# Binding a mixed greasy and polar face on the AsnC transcription regulator

The chemical problem here is a site that asks for two things at once. One part is a helix showing greasy side chains beside acidic and hydroxyl-bearing ones. Next to it runs a strand that leads into a loop, where backbone groups and small polar side chains want hydrogen-bonding partners. A binder has to cover the greasy patches without burying the polar groups unsatisfied.

The target is the transcription regulator AsnC from Bacteria, and the sequence shown may be only one domain of it. The binder is a 68-residue miniprotein with three helices. Every structure and every binding outcome described here comes from computer prediction, not from an experiment.

Target sequence: MRVKPLPGQLHLVEEAIRRIPEFVECDKVTGDDCFICRLFLHSIEQLDAILSKVTERAETSTVIVKSTPVARRLPPLA

Starting binder sequence: SDSELVRQLVALFYRVMEENGGSYEITHKPVRQFLRAARAFFRKNGISSRRRRRLLRLMFEQLINDHQ

In the starting model, the binder's loop before helix 2 meets the target's strand. Glu25 hydrogen-bonds to target Ser61, and Ile26 pairs backbone to backbone with target Thr62 while its side chain covers Thr62 and Ile64. From helix 2, His28 hydrogen-bonds to target Asp48 and Thr55 and lies against Leu51 and Ser52. Val31 sits on Asp48 and Leu51, Leu35 on Asp48, and Phe34 on Ile44. From helix 3, Leu56 covers target Glu45, Phe60 spans Leu41 to Ile44, and His67 rests on Lys66. This design is the first parent.

## Step 1: E25S

Glu25 lies in the loop before helix 2, where it hydrogen-bonds to target Ser61. The replacement is a shorter, uncharged serine.

Scoring of E25S against the target places it below the parent, a plain predicted loss, so the parent stays. In the model, Ser25 still hydrogen-bonds to target Ser61. The listed contacts therefore don't explain the drop; the lost charge and reach may matter.

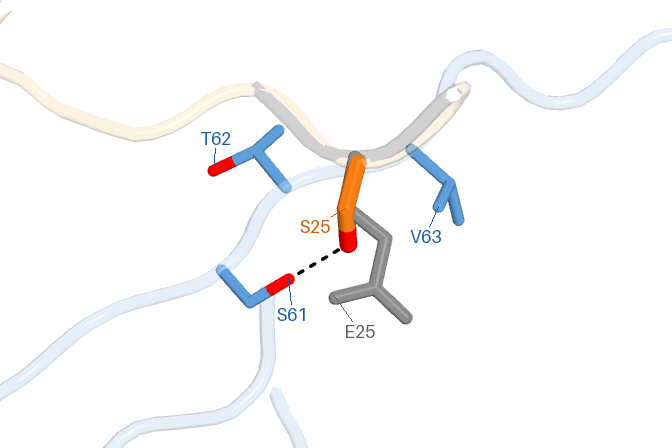
Close-up of E25S, with the old side chain gray, the new one orange, and target residues Ser61, Thr62 and Val63 blue. In every panel, a dashed line is a polar contact in that particular model; the text follows the consensus of the predictions, so the two can differ.

## Step 2: V31L

Val31 is on helix 2, against target Asp48 and Leu51. Leucine is just as greasy but slightly larger.

If you make V31L in this binder, predicted binding to the target goes down, and by a large margin. The parent is unchanged. The model no longer settles on a reliable placement, so there are no new contacts to read. Since greasiness is kept, the likely problem is size: there may be no room for the extra bulk.

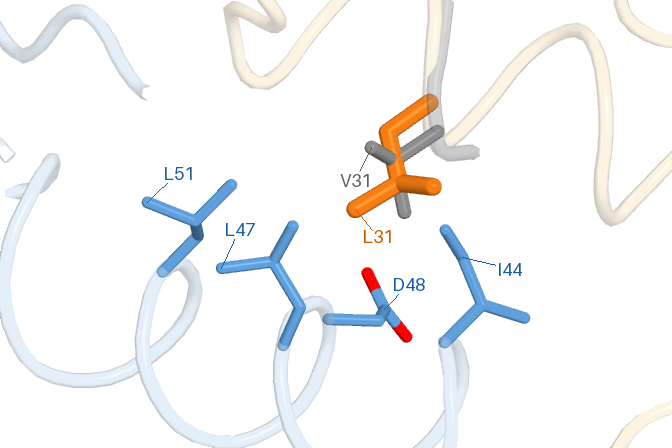
Close-up of V31L beside target residues Ile44, Leu47, Asp48 and Leu51.

## Step 3: R53F

Arg53, on helix 3, makes only light contact with target Glu45. Phenylalanine swaps its positive charge for an aromatic ring.

For binding to the target, R53F is predicted to be strongly detrimental, and the parent carries on. No trustworthy pose emerges. A likely reason is charge: arginine suits an acidic neighbour, while phenylalanine offers it nothing.

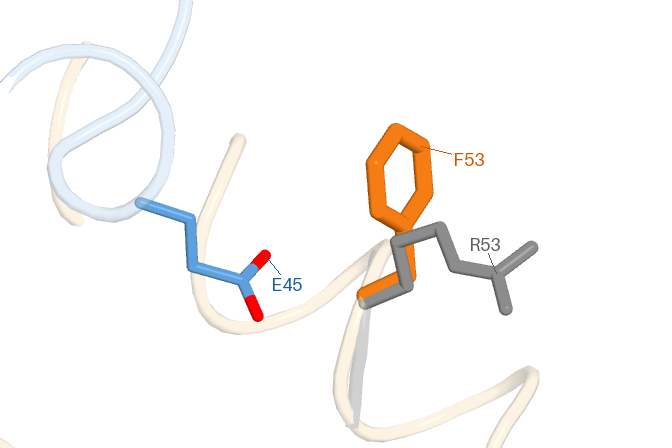
Close-up of R53F, placed in the parent's pose, beside target residue Glu45.

## Step 4: E25D, I26K and R57Q

Two of these replacements are in the loop. Glu25 hydrogen-bonds to target Ser61, and Ile26 pairs with the backbone of Thr62 and covers Thr62 and Ile64. The third is on helix 3, where Arg57 grazes target His42. Aspartate keeps the charge on a shorter side chain, lysine turns a greasy residue into a charged one, and glutamine removes a charge.

The combined E25D, I26K and R57Q mutation compromises predicted affinity for the target severely, and the parent is kept. The model cannot place the binder with confidence. Lysine's charge is probably a poor match for the greasy contact with target Ile64, but the three changes arrive together and none can be blamed alone.

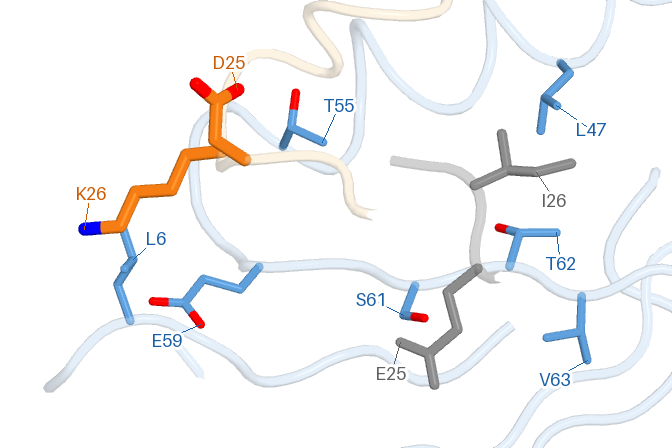
Close-up of I26K and E25D, placed in the parent's pose, near target residues Ser61, Thr62 and Val63.

## Step 5: L35R, F60Q and H67Q

Leu35 on helix 2 lies against target Asp48. On helix 3, Phe60 covers Leu41, His42, Ser43 and Ile44 of the target, and His67 rests on Lys66. The replacements are a charged arginine and two polar glutamines.

The L35R, F60Q and H67Q change is predicted to hurt binding badly, so the parent remains in place. No dependable interface is modelled. The set strips out greasy and aromatic surface, which plausibly weakens the hold on target Leu41 and Ile44, though this step can't separate the three effects.

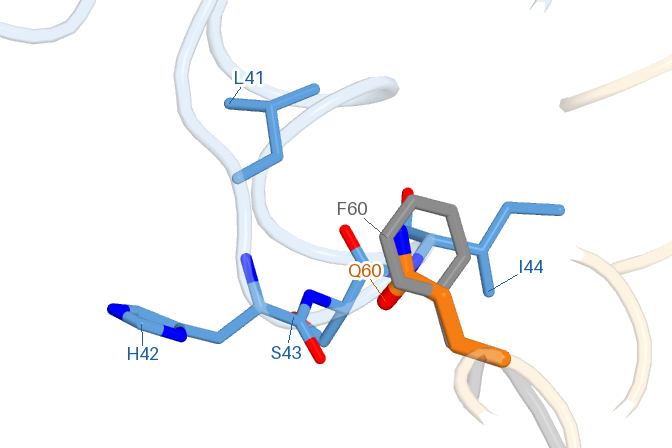
Close-up of F60Q, placed in the parent's pose, beside target residues Leu41, His42, Ser43 and Ile44.

## Step 6: E25D, R32P and R57L

Glu25 again starts with its hydrogen bond to target Ser61. Arg32 on helix 2 brushes Asp48, and Arg57 on helix 3 brushes His42. Aspartate shortens the first side chain, while proline and leucine each remove a positive charge.

In the presence of E25D, R32P and R57L, predicted binding to the target appears greatly diminished. The parent holds its place, and the variant's pose is too uncertain to interpret. Losing two positive charges near a site with acidic residues may contribute, and proline is a poor fit inside a helix, but the shares are unknown.

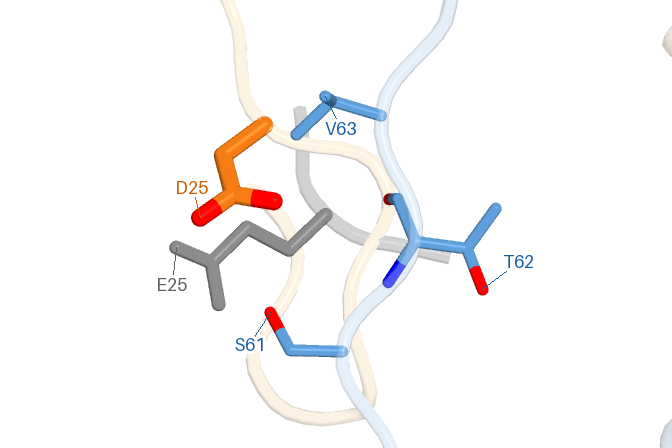
Close-up of E25D beside target residues Ser61, Thr62 and Val63.

## Step 7: Y24N, E25D and L35F

Tyr24, in the loop, lightly touches target Thr62 and Val63. Its neighbour Glu25 hydrogen-bonds to Ser61, and Leu35 on helix 2 lies against Asp48. Asparagine removes a ring, aspartate shortens an acid, and phenylalanine adds a ring.

Scoring of Y24N, E25D and L35F against the target places the combination far below the parent, which goes forward unchanged. Again the prediction offers no firm pose. Phenylalanine may be too bulky at position 35, but the trio doesn't isolate that effect.

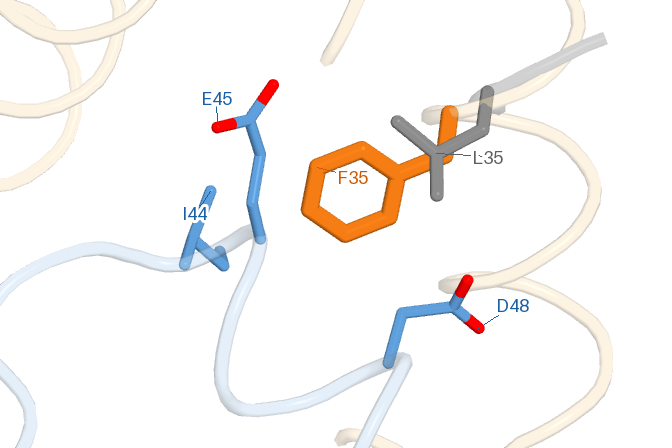
Close-up of L35F beside target residues Ile44, Glu45 and Asp48.

## Step 8: L35R

Here Leu35, which lies against target Asp48, is replaced alone. Arginine brings a positive charge towards an acidic residue, at the price of a greasy side chain.

If you make L35R in this binder, predicted binding to the target goes down sharply, and the parent survives. The model finds no convincing arrangement. The chance of pairing with Asp48 evidently doesn't compensate, perhaps because this position needs a compact, uncharged side chain. The result also shows that L35R alone is enough for a large predicted loss like the one in step 5.

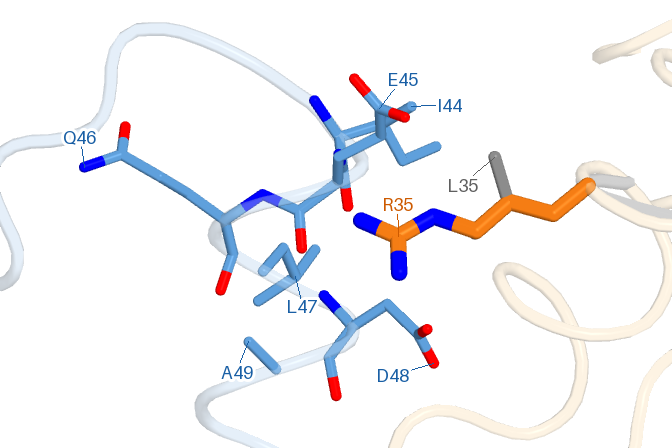
Close-up of L35R, placed in the parent's pose, near target residues Ile44, Glu45, Leu47 and Asp48.

## Step 9: E25S, F60Q and Q68A

Glu25 hydrogen-bonds to target Ser61, and Phe60 covers Leu41 through Ile44. Gln68, at the binder's very end, just reaches Lys66. Serine, glutamine and alanine replace them.

For binding to the target, E25S, F60Q and Q68A together are predicted to be highly detrimental, and the parent stands. The interface can't be modelled reliably. E25S alone costs less in step 1 and keeps its pose, so the rest of the set probably matters. Loss of the aromatic ring at 60 is a reasonable suspect, not a proven one.

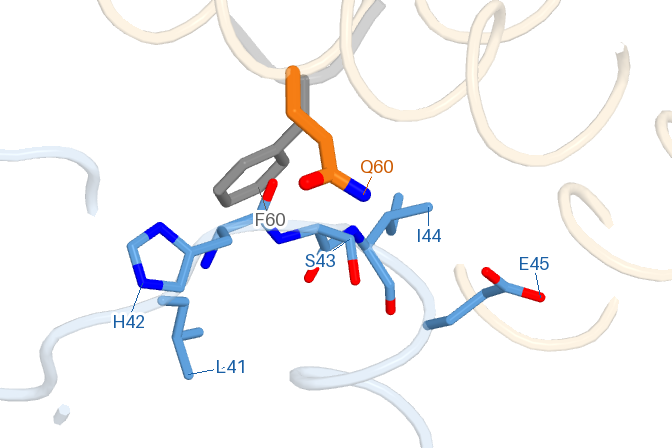
Close-up of F60Q, placed in the parent's pose, beside target residues Leu41, His42, Ser43, Ile44 and Glu45.

## Step 10: E4A, A37K and E61Q

Glu4 on helix 1, Ala37 on helix 2 and Glu61 on helix 3 have no steady contact with the target. The replacements remove two negative charges and add a positive one.

The E4A, A37K and E61Q mutation boosts predicted affinity for the target, a plain gain, and this triple variant becomes the new parent. The new residues don't touch the target steadily either. The contacts leave the gain unexplained, and credit can't be divided among the three.

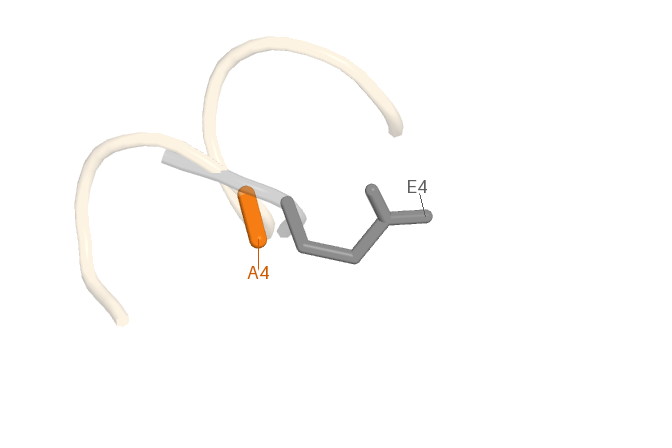
Close-up of E4A, with no target residue near enough to be drawn.

## Step 11: N45R

Asn45 is near the end of helix 2 and makes no steady target contact. Arginine is longer and positively charged.

The N45R change is predicted to be about neutral for binding, so the parent is not replaced. Arg45 doesn't reach the target steadily, which fits the lack of effect.

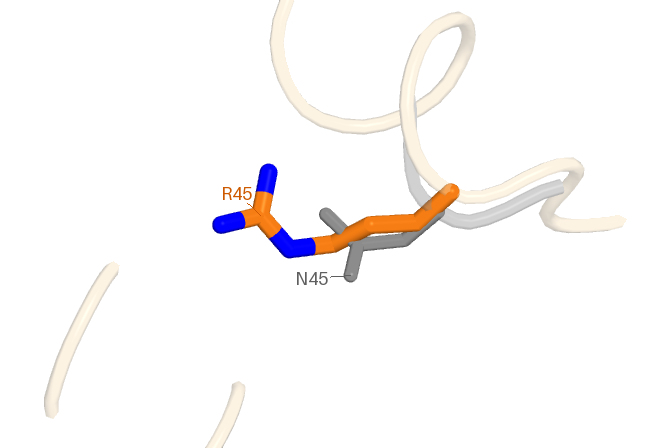
Close-up of N45R, with no target residue near enough to be drawn.

## Step 12: P30I

Pro30 sits in helix 2, between His28 and Val31, without steady target contact of its own. Isoleucine is also greasy, but lacks proline's backbone constraint.

In the presence of P30I, predicted binding to the target appears enhanced by a plain margin, and this variant becomes the parent. Ile30 still makes no steady contact. Nearby, however, Val31 now also covers target Leu47, and Leu56 reaches Ile44. The benefit is probably indirect, through slightly better placement of these greasy neighbours.

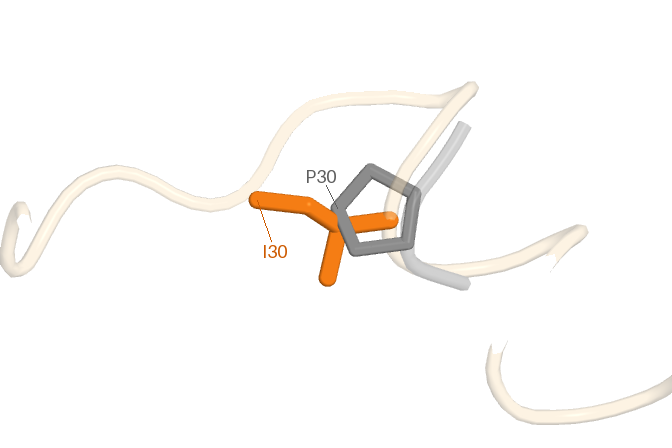
Close-up of P30I, with no target residue near enough to be drawn.

## Step 13: F13Y, R32Y and R53F

Three light contacts change here: Phe13 on helix 1 with target Ile44, Arg32 on helix 2 with Asp48, and Arg53 on helix 3 with Glu45. The replacements are all aromatic, and two of them remove positive charge.

Scoring of F13Y, R32Y and R53F against the target places the set far below the parent, which is retained. No pose can be trusted. R53F alone gave a similarly large predicted loss in step 3, so it may suffice here; the other two remain unjudged.

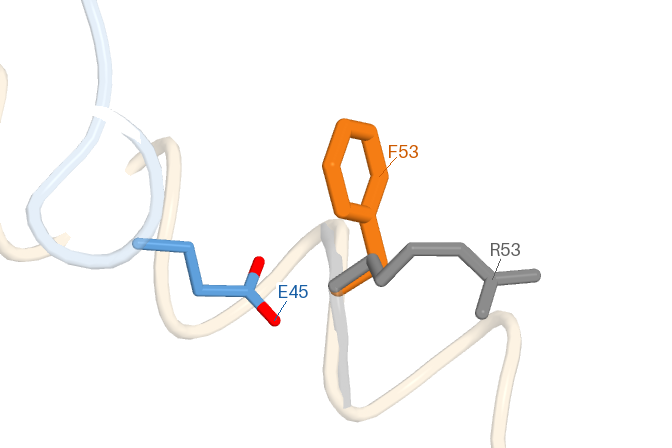
Close-up of R53F, placed in the parent's pose, beside target residue Glu45.

## Step 14: H28W, L35Y and I64M

His28 hydrogen-bonds to target Asp48 and Thr55 and lies against Leu51, Ser52 and Thr55. Leu35 covers Asp48, and the binder's Ile64, on helix 3, slightly touches the target's Leu41 and Ile64. Tryptophan, tyrosine and methionine take their places.

If you make H28W, L35Y and I64M in this binder, predicted binding to the target goes down steeply, leaving the parent in place. The predicted complex is not dependable. The two large aromatic side chains may be too bulky for helix 2, but the step doesn't separate the three replacements.

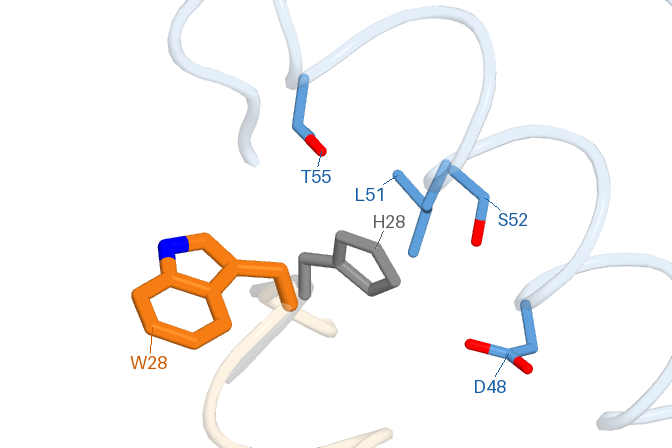
Close-up of H28W, placed in the parent's pose, beside target residues Asp48, Leu51, Ser52 and Thr55.

## Step 15: H28L, F34I and R53K

His28 starts with the same hydrogen bonds to target Asp48 and Thr55, Phe34 covers Ile44, and Arg53 lightly meets Glu45. Leucine removes the polar ring, isoleucine gives up an aromatic one, and lysine keeps the positive charge.

For binding to the target, H28L, F34I and R53K are together predicted to be strongly detrimental, so the parent persists. This time contacts can be read. Leu28 still covers Leu51 and Thr55 but has no hydrogen bonds, while Ile34 and Lys53 keep their predecessors' contacts. Arg32 gains a salt bridge with Asp48 and a hydrogen bond to Ser52, and Met59 reaches Ile44. Against that, Val31 leaves Leu51, Leu56 leaves Ile44 and His67 leaves the target's Ile64. The lost polar bonds at 28 are a likely contributor, without being isolated.

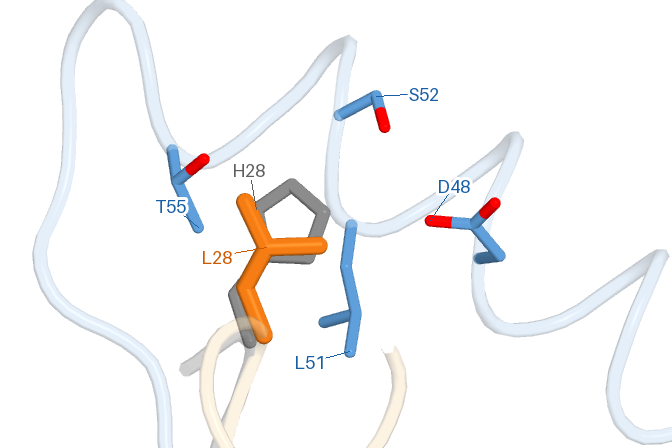
Close-up of H28L beside target residues Asp48, Leu51, Ser52 and Thr55.

## Step 16: V6A, Y24D and S49P

Val6 on helix 1 and Ser49 at the start of helix 3 have no steady target contact. Tyr24 in the loop lightly touches Thr62 and Val63. Alanine is smaller, aspartate trades a ring for a charge, and proline is more rigid.

The V6A, Y24D and S49P mutation boosts predicted affinity for the target, again by a plain margin, and the variant becomes the parent. Asp24 keeps the light contacts. At the far end of helix 3, Leu63 and the binder's Ile64 now both cover the target's Ile64, and Gln68 hydrogen-bonds to the backbone of Val65. These added contacts may account for the gain, but which replacement brings them about is unclear.

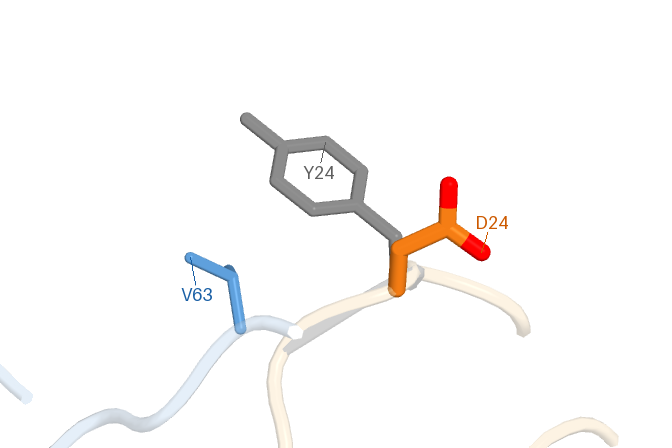
Close-up of Y24D beside target residue Val63.

## The overall best design

The variant from step 16 is the best overall, and is predicted to bind far better than the starting design. It carries E4A, V6A, Y24D, P30I, A37K, S49P and E61Q.

Final binder sequence: SDSALARQLVALFYRVMEENGGSDEITHKIVRQFLRKARAFFRKNGISPRRRRRLLRLMFQQLINDHQ

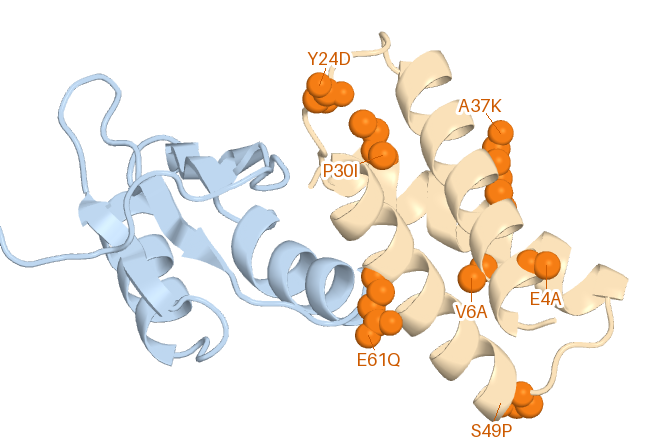
The whole final complex, with the target pale blue, the binder pale orange, and the side chains that differ from the start shown as orange spheres.

## What this target wants from a binder

The predictions favor a polar loop followed by two helices with compact greasy surfaces. At position 25, glutamate is the best residue tried: serine alone is worse even with its hydrogen bond intact, and aspartate appears only in failing combinations. Ile26 supplies backbone pairing to target Thr62 and greasy cover for Ile64. Lysine there is doubtful, though never tested alone.

On helix 2, position 28 seems to want a side chain that can both hydrogen-bond to Asp48 and Thr55 and lie against Leu51. Position 31 favors valine over the larger leucine. Position 35 favors leucine; arginine alone is strongly disfavored, and phenylalanine and tyrosine fail in company. Phe34 covers target Ile44, but its replacement by isoleucine was never isolated.

On helix 3, Leu56 and Phe60 cover the region around Ile44, and glutamine at 60 is suspect. Arg53 shouldn't become phenylalanine, even though its contact is slight. Leu63, Ile64, His67 and Gln68 extend the grip to the target's Ile64 and Val65.

Avoid adding bulk or charge at the tight greasy positions, and don't dismiss residues away from the interface: the predicted gains come largely from changes with little or no direct contact. P30I is the only one of these shown to help by itself.